Student: The target is a UspA domain-containing protein from Secundilactobacillus.

Target sequence: MPEQGNYVVVAMENTKNANRIFKYAIELAEERHKAVYGIYVIDTVQNLPYDEDQWETWIETQEALGTFNMQRHSEMAAEADIRFIWSVMYGDPVRKIARFANLDNVCHLVMGAYGERHLAMDLLGHKVPEILSHVRENVTLVH

Starting minibinder: QEIDEADIEALIDELIEELRENGFVSFMAPFKDKDGDIFFFDPIFGANLDDDEDLEFAREMLRELIEDSIEDYEEFKERRR

Computed backbone of the complex, before any changes:
């Protein structure tokens, strides 16, 4: 069946592989004549500091990192003539990524493939199997 | 109070104008941790808006983000009744 949605969703991480994951999403969208929606989920379920006095500073740091990376990615998308929107959001990455990947106007999910051998530094990769169990669209895992 | 569709569209109109000026916007939204405690954080939404297609594109996803936040808040209220 032909693909129906207008968006490729890319789930972004603040890791050294972020640019490679994003470039793959841009290339896929270019090939399919689609736009890209980048999402960055600040994991407030597992990663909030134990000390509540540190939450505001931690949140501000995560927002600044996410916003900075997304604005850089927006420049890359513009250079490729790809329409790009993005969000920095909060919550459980599994639920948020699955919600947006399952929207009727989404045709594909792109995300990083970090297995257990990268576990110490890659929290989203540890969640990949659970995310896949909830997503109804085609998924590309970028290594 | 309950938020109806007209209120959501009015909020989106305001956010779209700010998006045009600044390239990104935020709004206060509830989030839950693993223990079910609710907190309020400001998701951020960004886009480059060059024409009407880009505007409609941005509105679709901004609406979904707002609705996601409302659903989280409504779920929290049900638990605290």
């Amino acid at each position: 069946m032909p693909e129906q949605g207008n968006y490729v969703v890319v789930a972004m991480e603040n890791t050294k592989n972020a640019n490679r994951i994003f470039k793959y999403a841009i290339e896929l969208a270019e090939e399919r004549h689609k736009a890209v929606y980048g999402i960055y989920v600040i994991d407030t379920v597992q990663n909030l500091p134990y000390d509540e006095d540190q939450w505001e500073t931690w949140i501000e740091t995560q927002e600044a990192l996410g916003t900075f990376n997304m604005q850089r990615h927006s420049e890359m998308a513009a250079e490729a003539d790809i329409r790009f929107i993005w969000s920095v959001m909060y919550g459980d990455p599994v639920r948020k990524i699955a919600r947006f990947a399952n929207l009727d106007n989404v045709c594909h999910l792109v995300m990083g493939a970090y297995g257990e051998r990268h576990l110490a530094m890659d929290l989203l990769g540890h969640k990949v199997p659970e995310i896949l169990s909830h997503v109804r669209e085609n998924v590309t895992l970028v290594h | 109070q309950e938020i109806d569709e007209a209120d959501i569209e009015a909020l989106i109109d305001e956010l779209i104008e700010e998006l045009r000026e600044n390239g990104f916007v935020s709004f206060m939204a509830p989030f839950k941790d693993k223990d079910g405690d609710i907190f309020f954080f400001d998701p951020i939404f960004g886009a480059n808006l060059d024409d009407d297609e880009d505007l409609e594109f941005a509105r679709e996803m901004l609406r979904e983000l707002i609705e996601d936040s409302i659903e989280d808040y409504e779920e929290f209220k049900e638990r605290r009744r």

Tutor: All structures and binding effects here are computed estimates that only experiments could confirm.

Student: Would E67->D in the binder help or hurt the interaction?

Tutor: Neither, really, in the prediction. Both acidic side chains only graze the target's R99 from the binder's second helix, so shortening this one has little to disturb. The parent sequence stays.

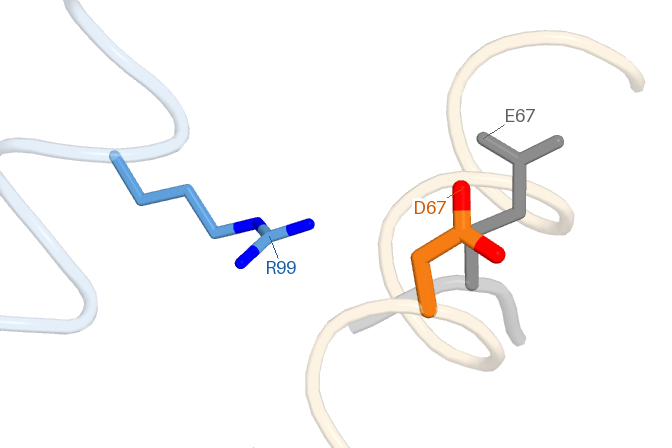
E67->D beside target R99, with the old side chain gray, the new one orange and target residues blue. Here and below, any dashes link polar atoms that lie close in one sampled model; the discussion ignores those that don't recur across predictions.

Student: After E64->K, does the binder bind more or less avidly?

Tutor: Apparently neither; predicted binding is unchanged, so we keep E64. On the same helix, lysine gives up the salt bridge to target R99 but forms one with D104, and still rests against L103. One charge pair may simply replace the other.

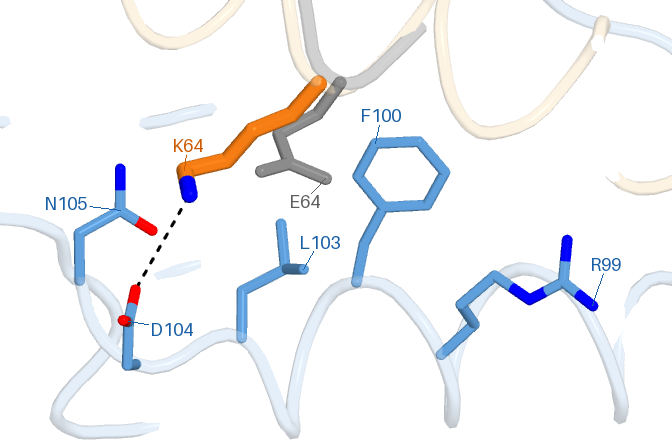
E64->K with target R99, L103 and D104.

Student: Does the variant with F39->K and D42->N bind less well than the parent sequence?

Tutor: No, about as well in the model, and it is not adopted. Strand position 39 loses most of its contact with target W55, apparently at little cost. Loop position 42 still hydrogen-bonds to target Y90 through its backbone, which either side chain allows.

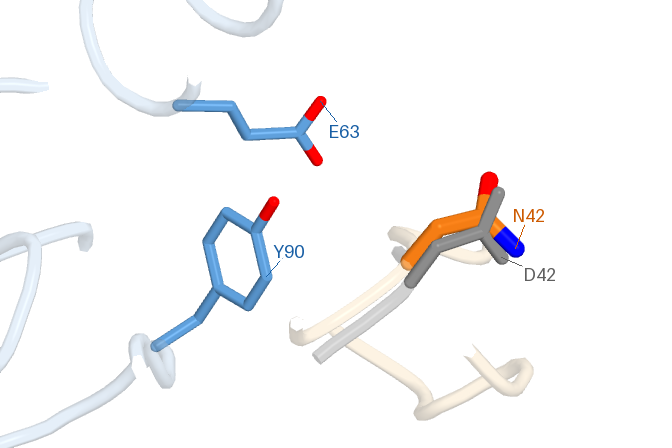
D42->N near target E63 and Y90.

Student: Is D42->H with E53->T expected to be affinity-enhancing or affinity-reducing?

Tutor: Expected to be neither, so the parent sequence stands. Histidine also keeps the backbone bond to target Y90. Threonine, on the second helix, loses the salt bridge to target R83, suggesting that this pair is dispensable here.

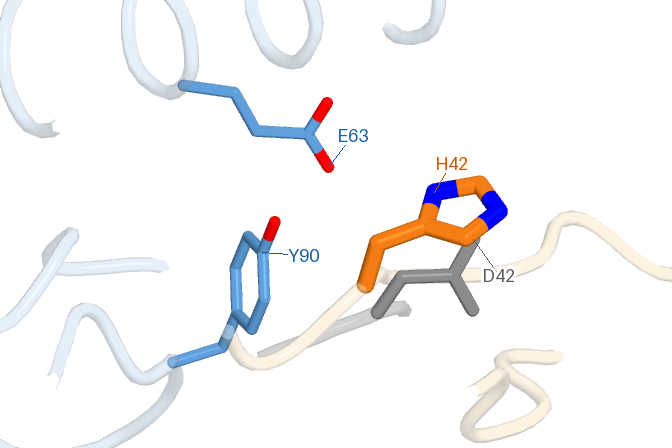
D42->H near target E63 and Y90.

Student: Is complex formation favoured or disfavoured by F45->T with A47->L?

Tutor: Disfavoured, by prediction, so both are dropped. On the binder's fourth strand, position 45 moves from target I85 to W86, while loop residue 47 stays on I85. The binder shifts, and its F24 and I44 lose their packing on W86. That may be the cost, though I cannot assign it to either change.

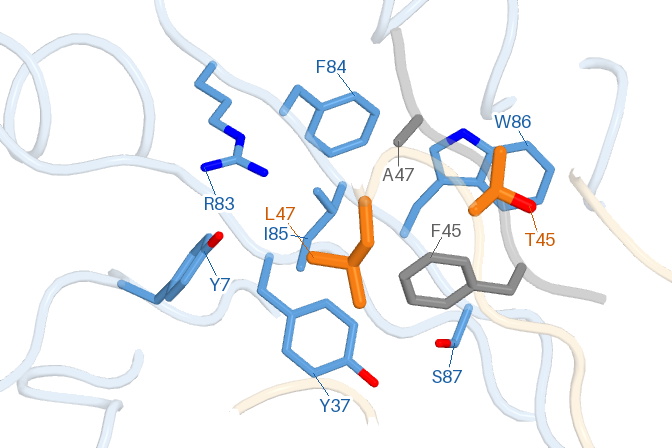
F45->T and A47->L with target I85, W86 and S87.

Student: Would E53->L with D68->Y help or hurt?

Tutor: Hurt, the model says, and neither is kept. Leucine loses the salt bridge to target R83. Further along the helix, tyrosine lies against target R95, K96 and R99 but cannot replace aspartate's salt bridges to the latter two. Since the R83 pair seemed dispensable earlier, I suspect the lost charge at 68.

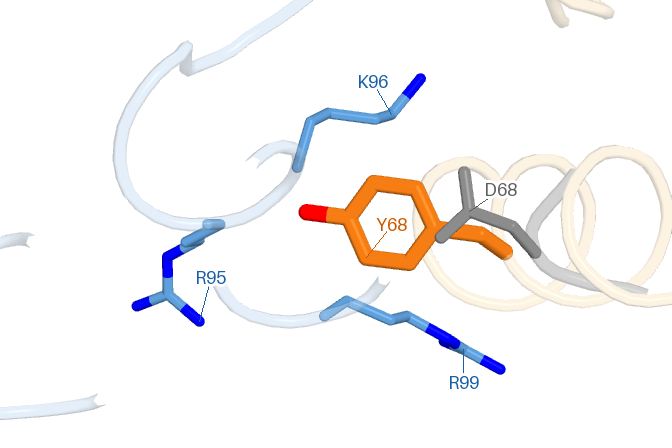
D68->Y among target R95, K96 and R99.

Student: After F45->V, is binding more or less avid?

Tutor: More avid, by prediction, and this becomes the parent sequence. Phenylalanine packed against target I85, whereas valine only brushes W86 and S87. The gains lie elsewhere: binder E53 and D54 hydrogen-bond to target N6 and Y7, and binder F57 reaches Y37, although a few other contacts go. Perhaps a smaller, strand-friendly hydrophobic residue lets the helix settle better.

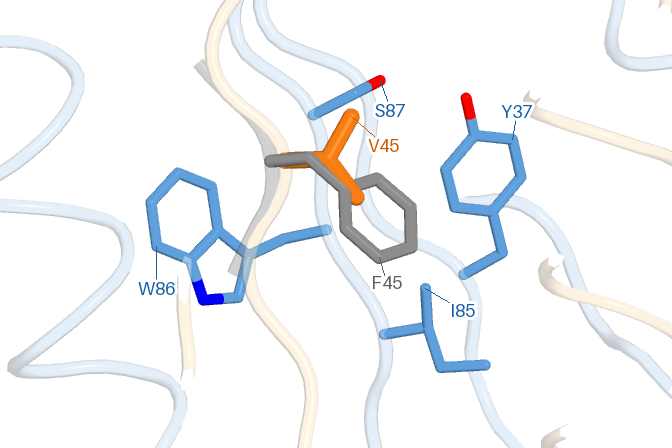
F45->V with target I85, W86 and S87.

Student: Does the I44->F variant bind less well than this new parent sequence?

Tutor: Yes, it is predicted to, so isoleucine stays. Phenylalanine keeps this strand's backbone bond to target V88 and its packing on W86, and adds packing on E63 and V88. The contacts do not explain the loss; more of them need not mean a better fit.

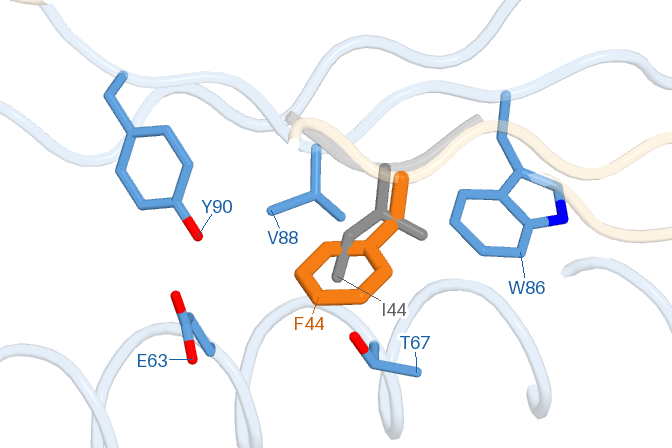
I44->F with target E63, W86 and V88.

Student: Is G46->I expected to enhance or reduce affinity?

Tutor: Expected to reduce it, and glycine is retained. G46 pairs backbone to backbone with target W86. Isoleucine loses that hydrogen bond and makes only glancing contact with I85 and W86, so a side chain may be hard to accommodate here.

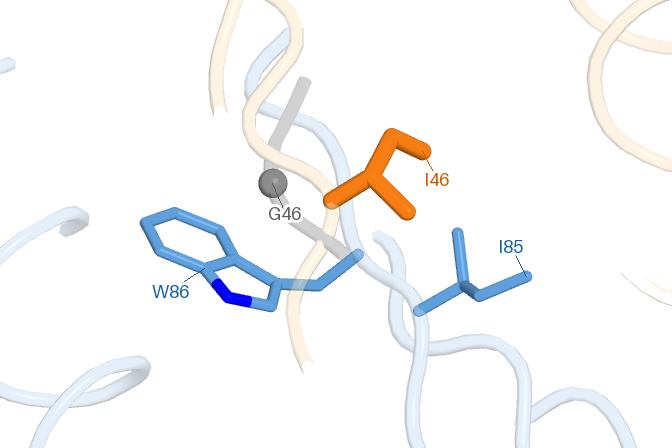
G46->I beside target I85 and W86.

Student: Is complex formation favoured or disfavoured by F57->I?

Tutor: Strongly disfavoured in the model, so F57 stays. From the second helix, its ring contacts target Y7, Y37, L103, N105 and V106. Isoleucine reaches only Y7 and I85, and binder E53, D54 and E60 lose hydrogen bonds. This patch seems to need a broad aromatic ring, beyond mere hydrophobicity.

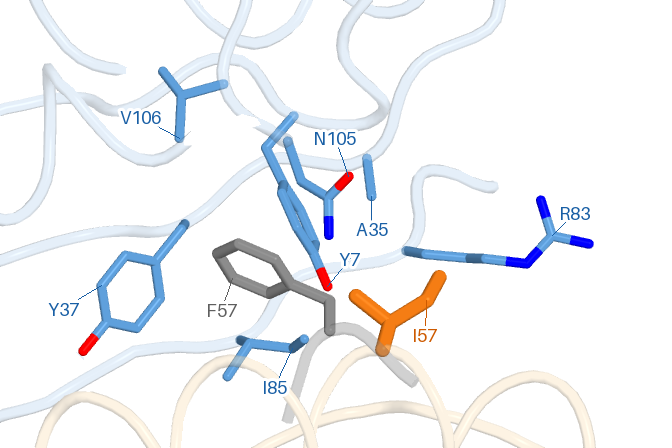
F57->I with target Y7, Y37, I85 and V106.

Student: Would E60->Q help or hurt?

Tutor: Neither, by prediction, and we keep E60. Glutamine removes a negative charge near target D104 and still packs on L103, but loses hydrogen bonds to the backbone of D104 and N105. The effects may cancel.

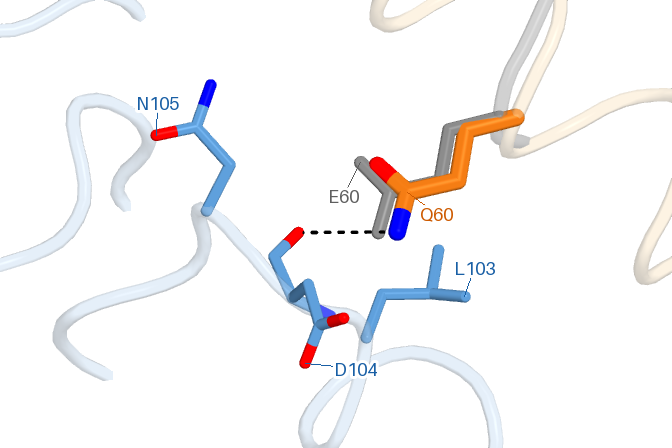
E60->Q with target L103, D104 and N105.

Student: After F41->E with V45->P, is binding more or less avid?

Tutor: Less avid, the model suggests, so both are discarded. On the third strand, F41 packed against target T44, I59 and Y90; glutamate abandons them and sits near the like-charged E63. Proline contacts target W86, but the binder shifts and its I44 and G46 lose their backbone pairing. Either change could be responsible.

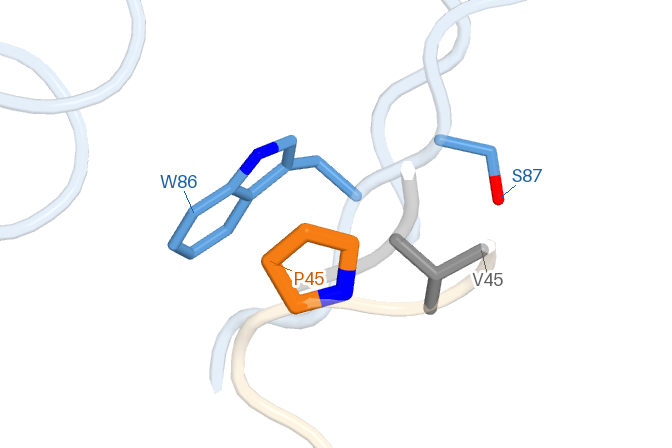
V45->P beside target W86 and S87.

Student: Does the variant with I44->L and F57->Q bind less well?

Tutor: Yes, far less well in the prediction, and it is set aside. Leucine keeps the backbone bond to target V88 but leaves W86. Glutamine touches only target N6 and Y7, and the binder moves. This fits a need for the ring at 57, though leucine may contribute.

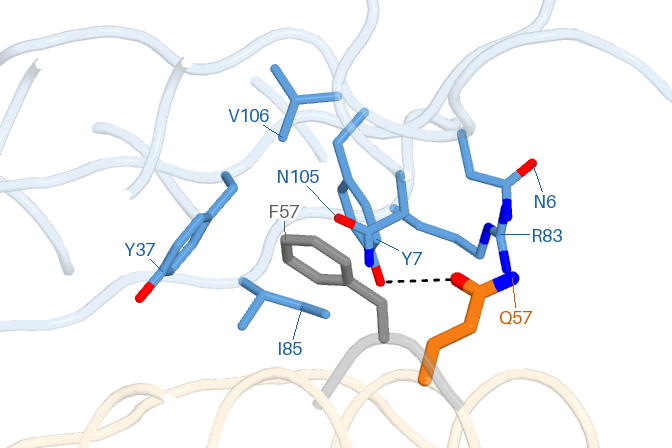
F57->Q with target N6, Y7 and Y37.

Student: Is K34->L expected to enhance or reduce affinity?

Tutor: Expected to do neither, leaving the parent sequence as it is. This loop lysine skims the target's T44, V45 and Y50. Leucine packs on the target's V45, but that small hydrophobic contact seems to add little.

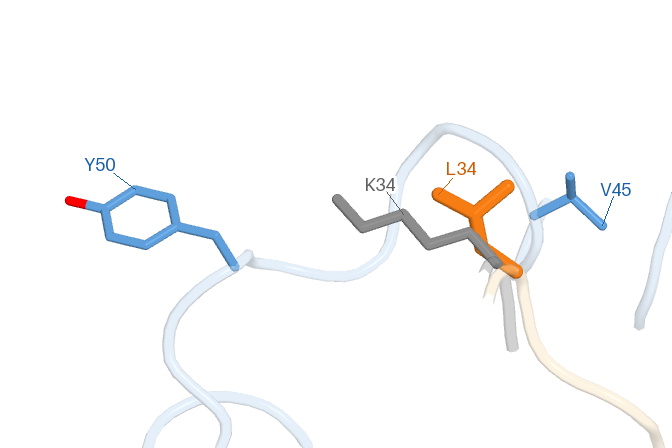
K34->L near target V45 and Y50.

Student: Is complex formation favoured or disfavoured by F41->A with G46->T?

Tutor: Disfavoured, as computed, so neither carries forward. Alanine still touches target Y90 but cannot reach T44 or I59. Threonine keeps the backbone bond to target W86 and packs against it. Both the lost ring and the added bulk are plausible causes.

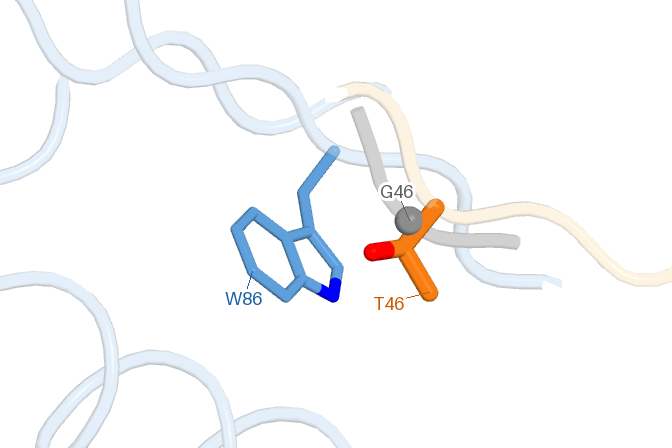
G46->T beside target W86.

Student: Would D42->E with G46->L help or hurt?

Tutor: Hurt, by prediction, and both are dropped. Residue 42 goes from slight contact to a backbone bond with target Y90. Leucine keeps the bond to target W86 and packs on it, while binder I44 loses that packing. Position 42 has been tolerant, so I suspect crowding at 46.

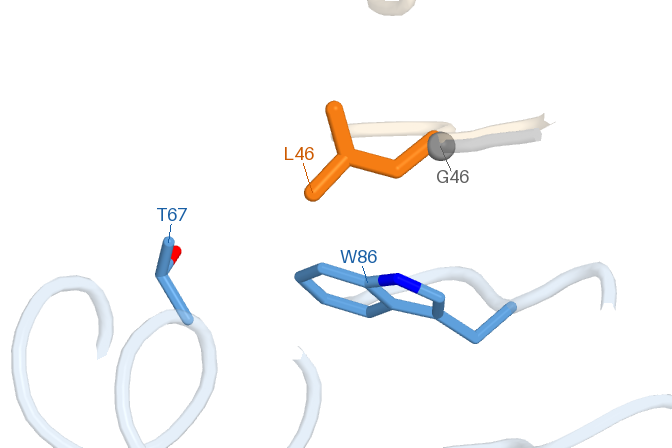
G46->L with target T67 and W86.

Student: After E64->S with D68->Y, is binding more or less avid?

Tutor: Less avid in the model, so the parent sequence remains. Serine trades a salt bridge to target R99 for a hydrogen bond and loses L103. Tyrosine packs on target R95, K96 and R99, where aspartate formed salt bridges. This basic patch probably prefers acidic partners, though neither change is isolated.

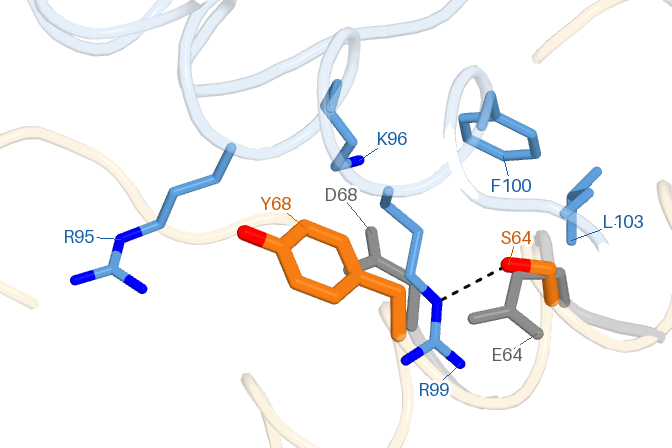
E64->S and D68->Y with target R95, K96, R99 and L103.

Student: Does the variant with D42->N and L65->Q bind less well?

Tutor: No, it is predicted to bind better, and becomes the parent sequence. Asparagine packs on target Y90, which aspartate hardly touched. On the helix, glutamine preserves leucine's contact with target F100, adds M89 and hydrogen-bonds to S87, suiting a partly polar site. Binder F24 also meets target T67 and W86. D42->N appeared earlier in a neutral pair, which hints at glutamine, but the credit remains shared.

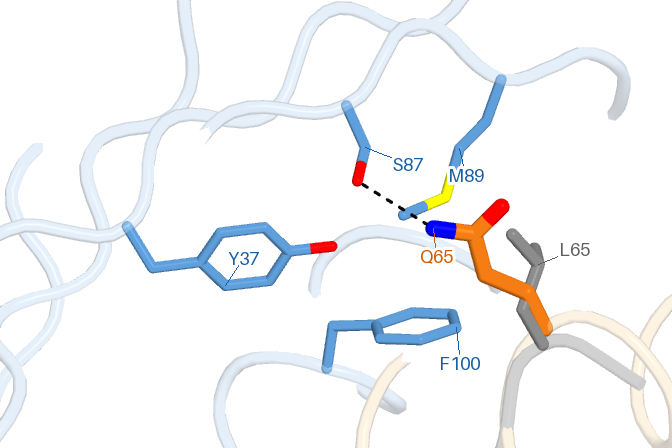
L65->Q with target S87, M89 and F100.

Student: Is F57->R with Q65->P expected to enhance or reduce affinity?

Tutor: Expected to reduce it greatly, so neither is kept. Arginine forfeits the ring's packing and puts a positive charge near target R83. Proline touches target S87 but loses the hydrogen bond and the contacts with M89 and F100; it may also distort the helix.

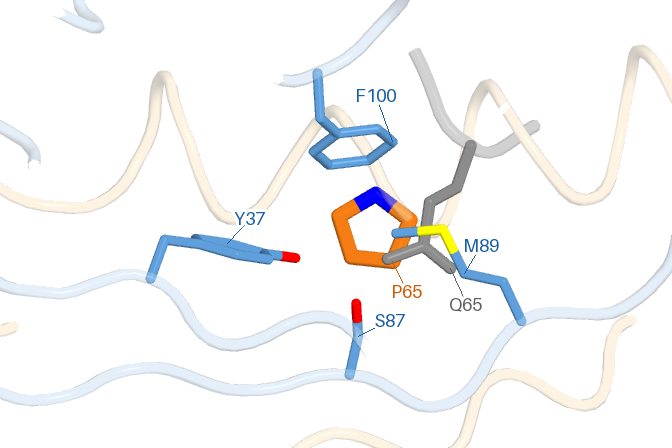
Q65->P with target S87, M89 and F100.

Student: Which design comes out best?

Tutor: The one carrying F45->V, D42->N and L65->Q, with a confidently modelled interface and far better predicted binding than the start.

Its sequence: QEIDEADIEALIDELIEELRENGFVSFMAPFKDKDGDIFFFNPIVGANLDDDEDLEFAREMLREQIEDSIEDYEEFKERRR

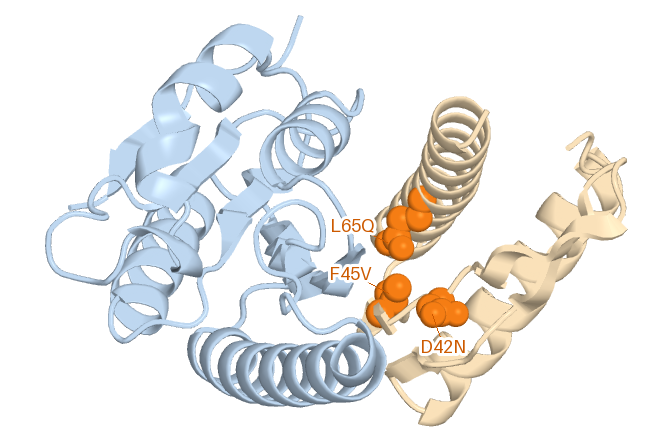
The whole final complex, with the target pale blue, the binder pale orange and side chains that differ from the start as orange spheres.

Student: So what does this target want from a binder?

Tutor: The predictions favour a strand paired with target W86 and V88, carrying isoleucine at binder position 44, valine at 45 and glycine at 46. On the helix, they favour phenylalanine at 57 against target Y7, Y37, L103 and V106, and acidic residues, probably most of all D68, facing target R95, K96 and R99. Glutamine at 65, reaching target S87, is favoured together with asparagine at 42, by Y90.

Binder positions 34, 60 and 67 tolerate the changes tried. The predictions argue against replacing F57, putting a ring at 44 or adding bulk at 46. Less certainly, since these came in pairs, they also discourage losing F41, removing the charge at 68, and proline at 45 or 65.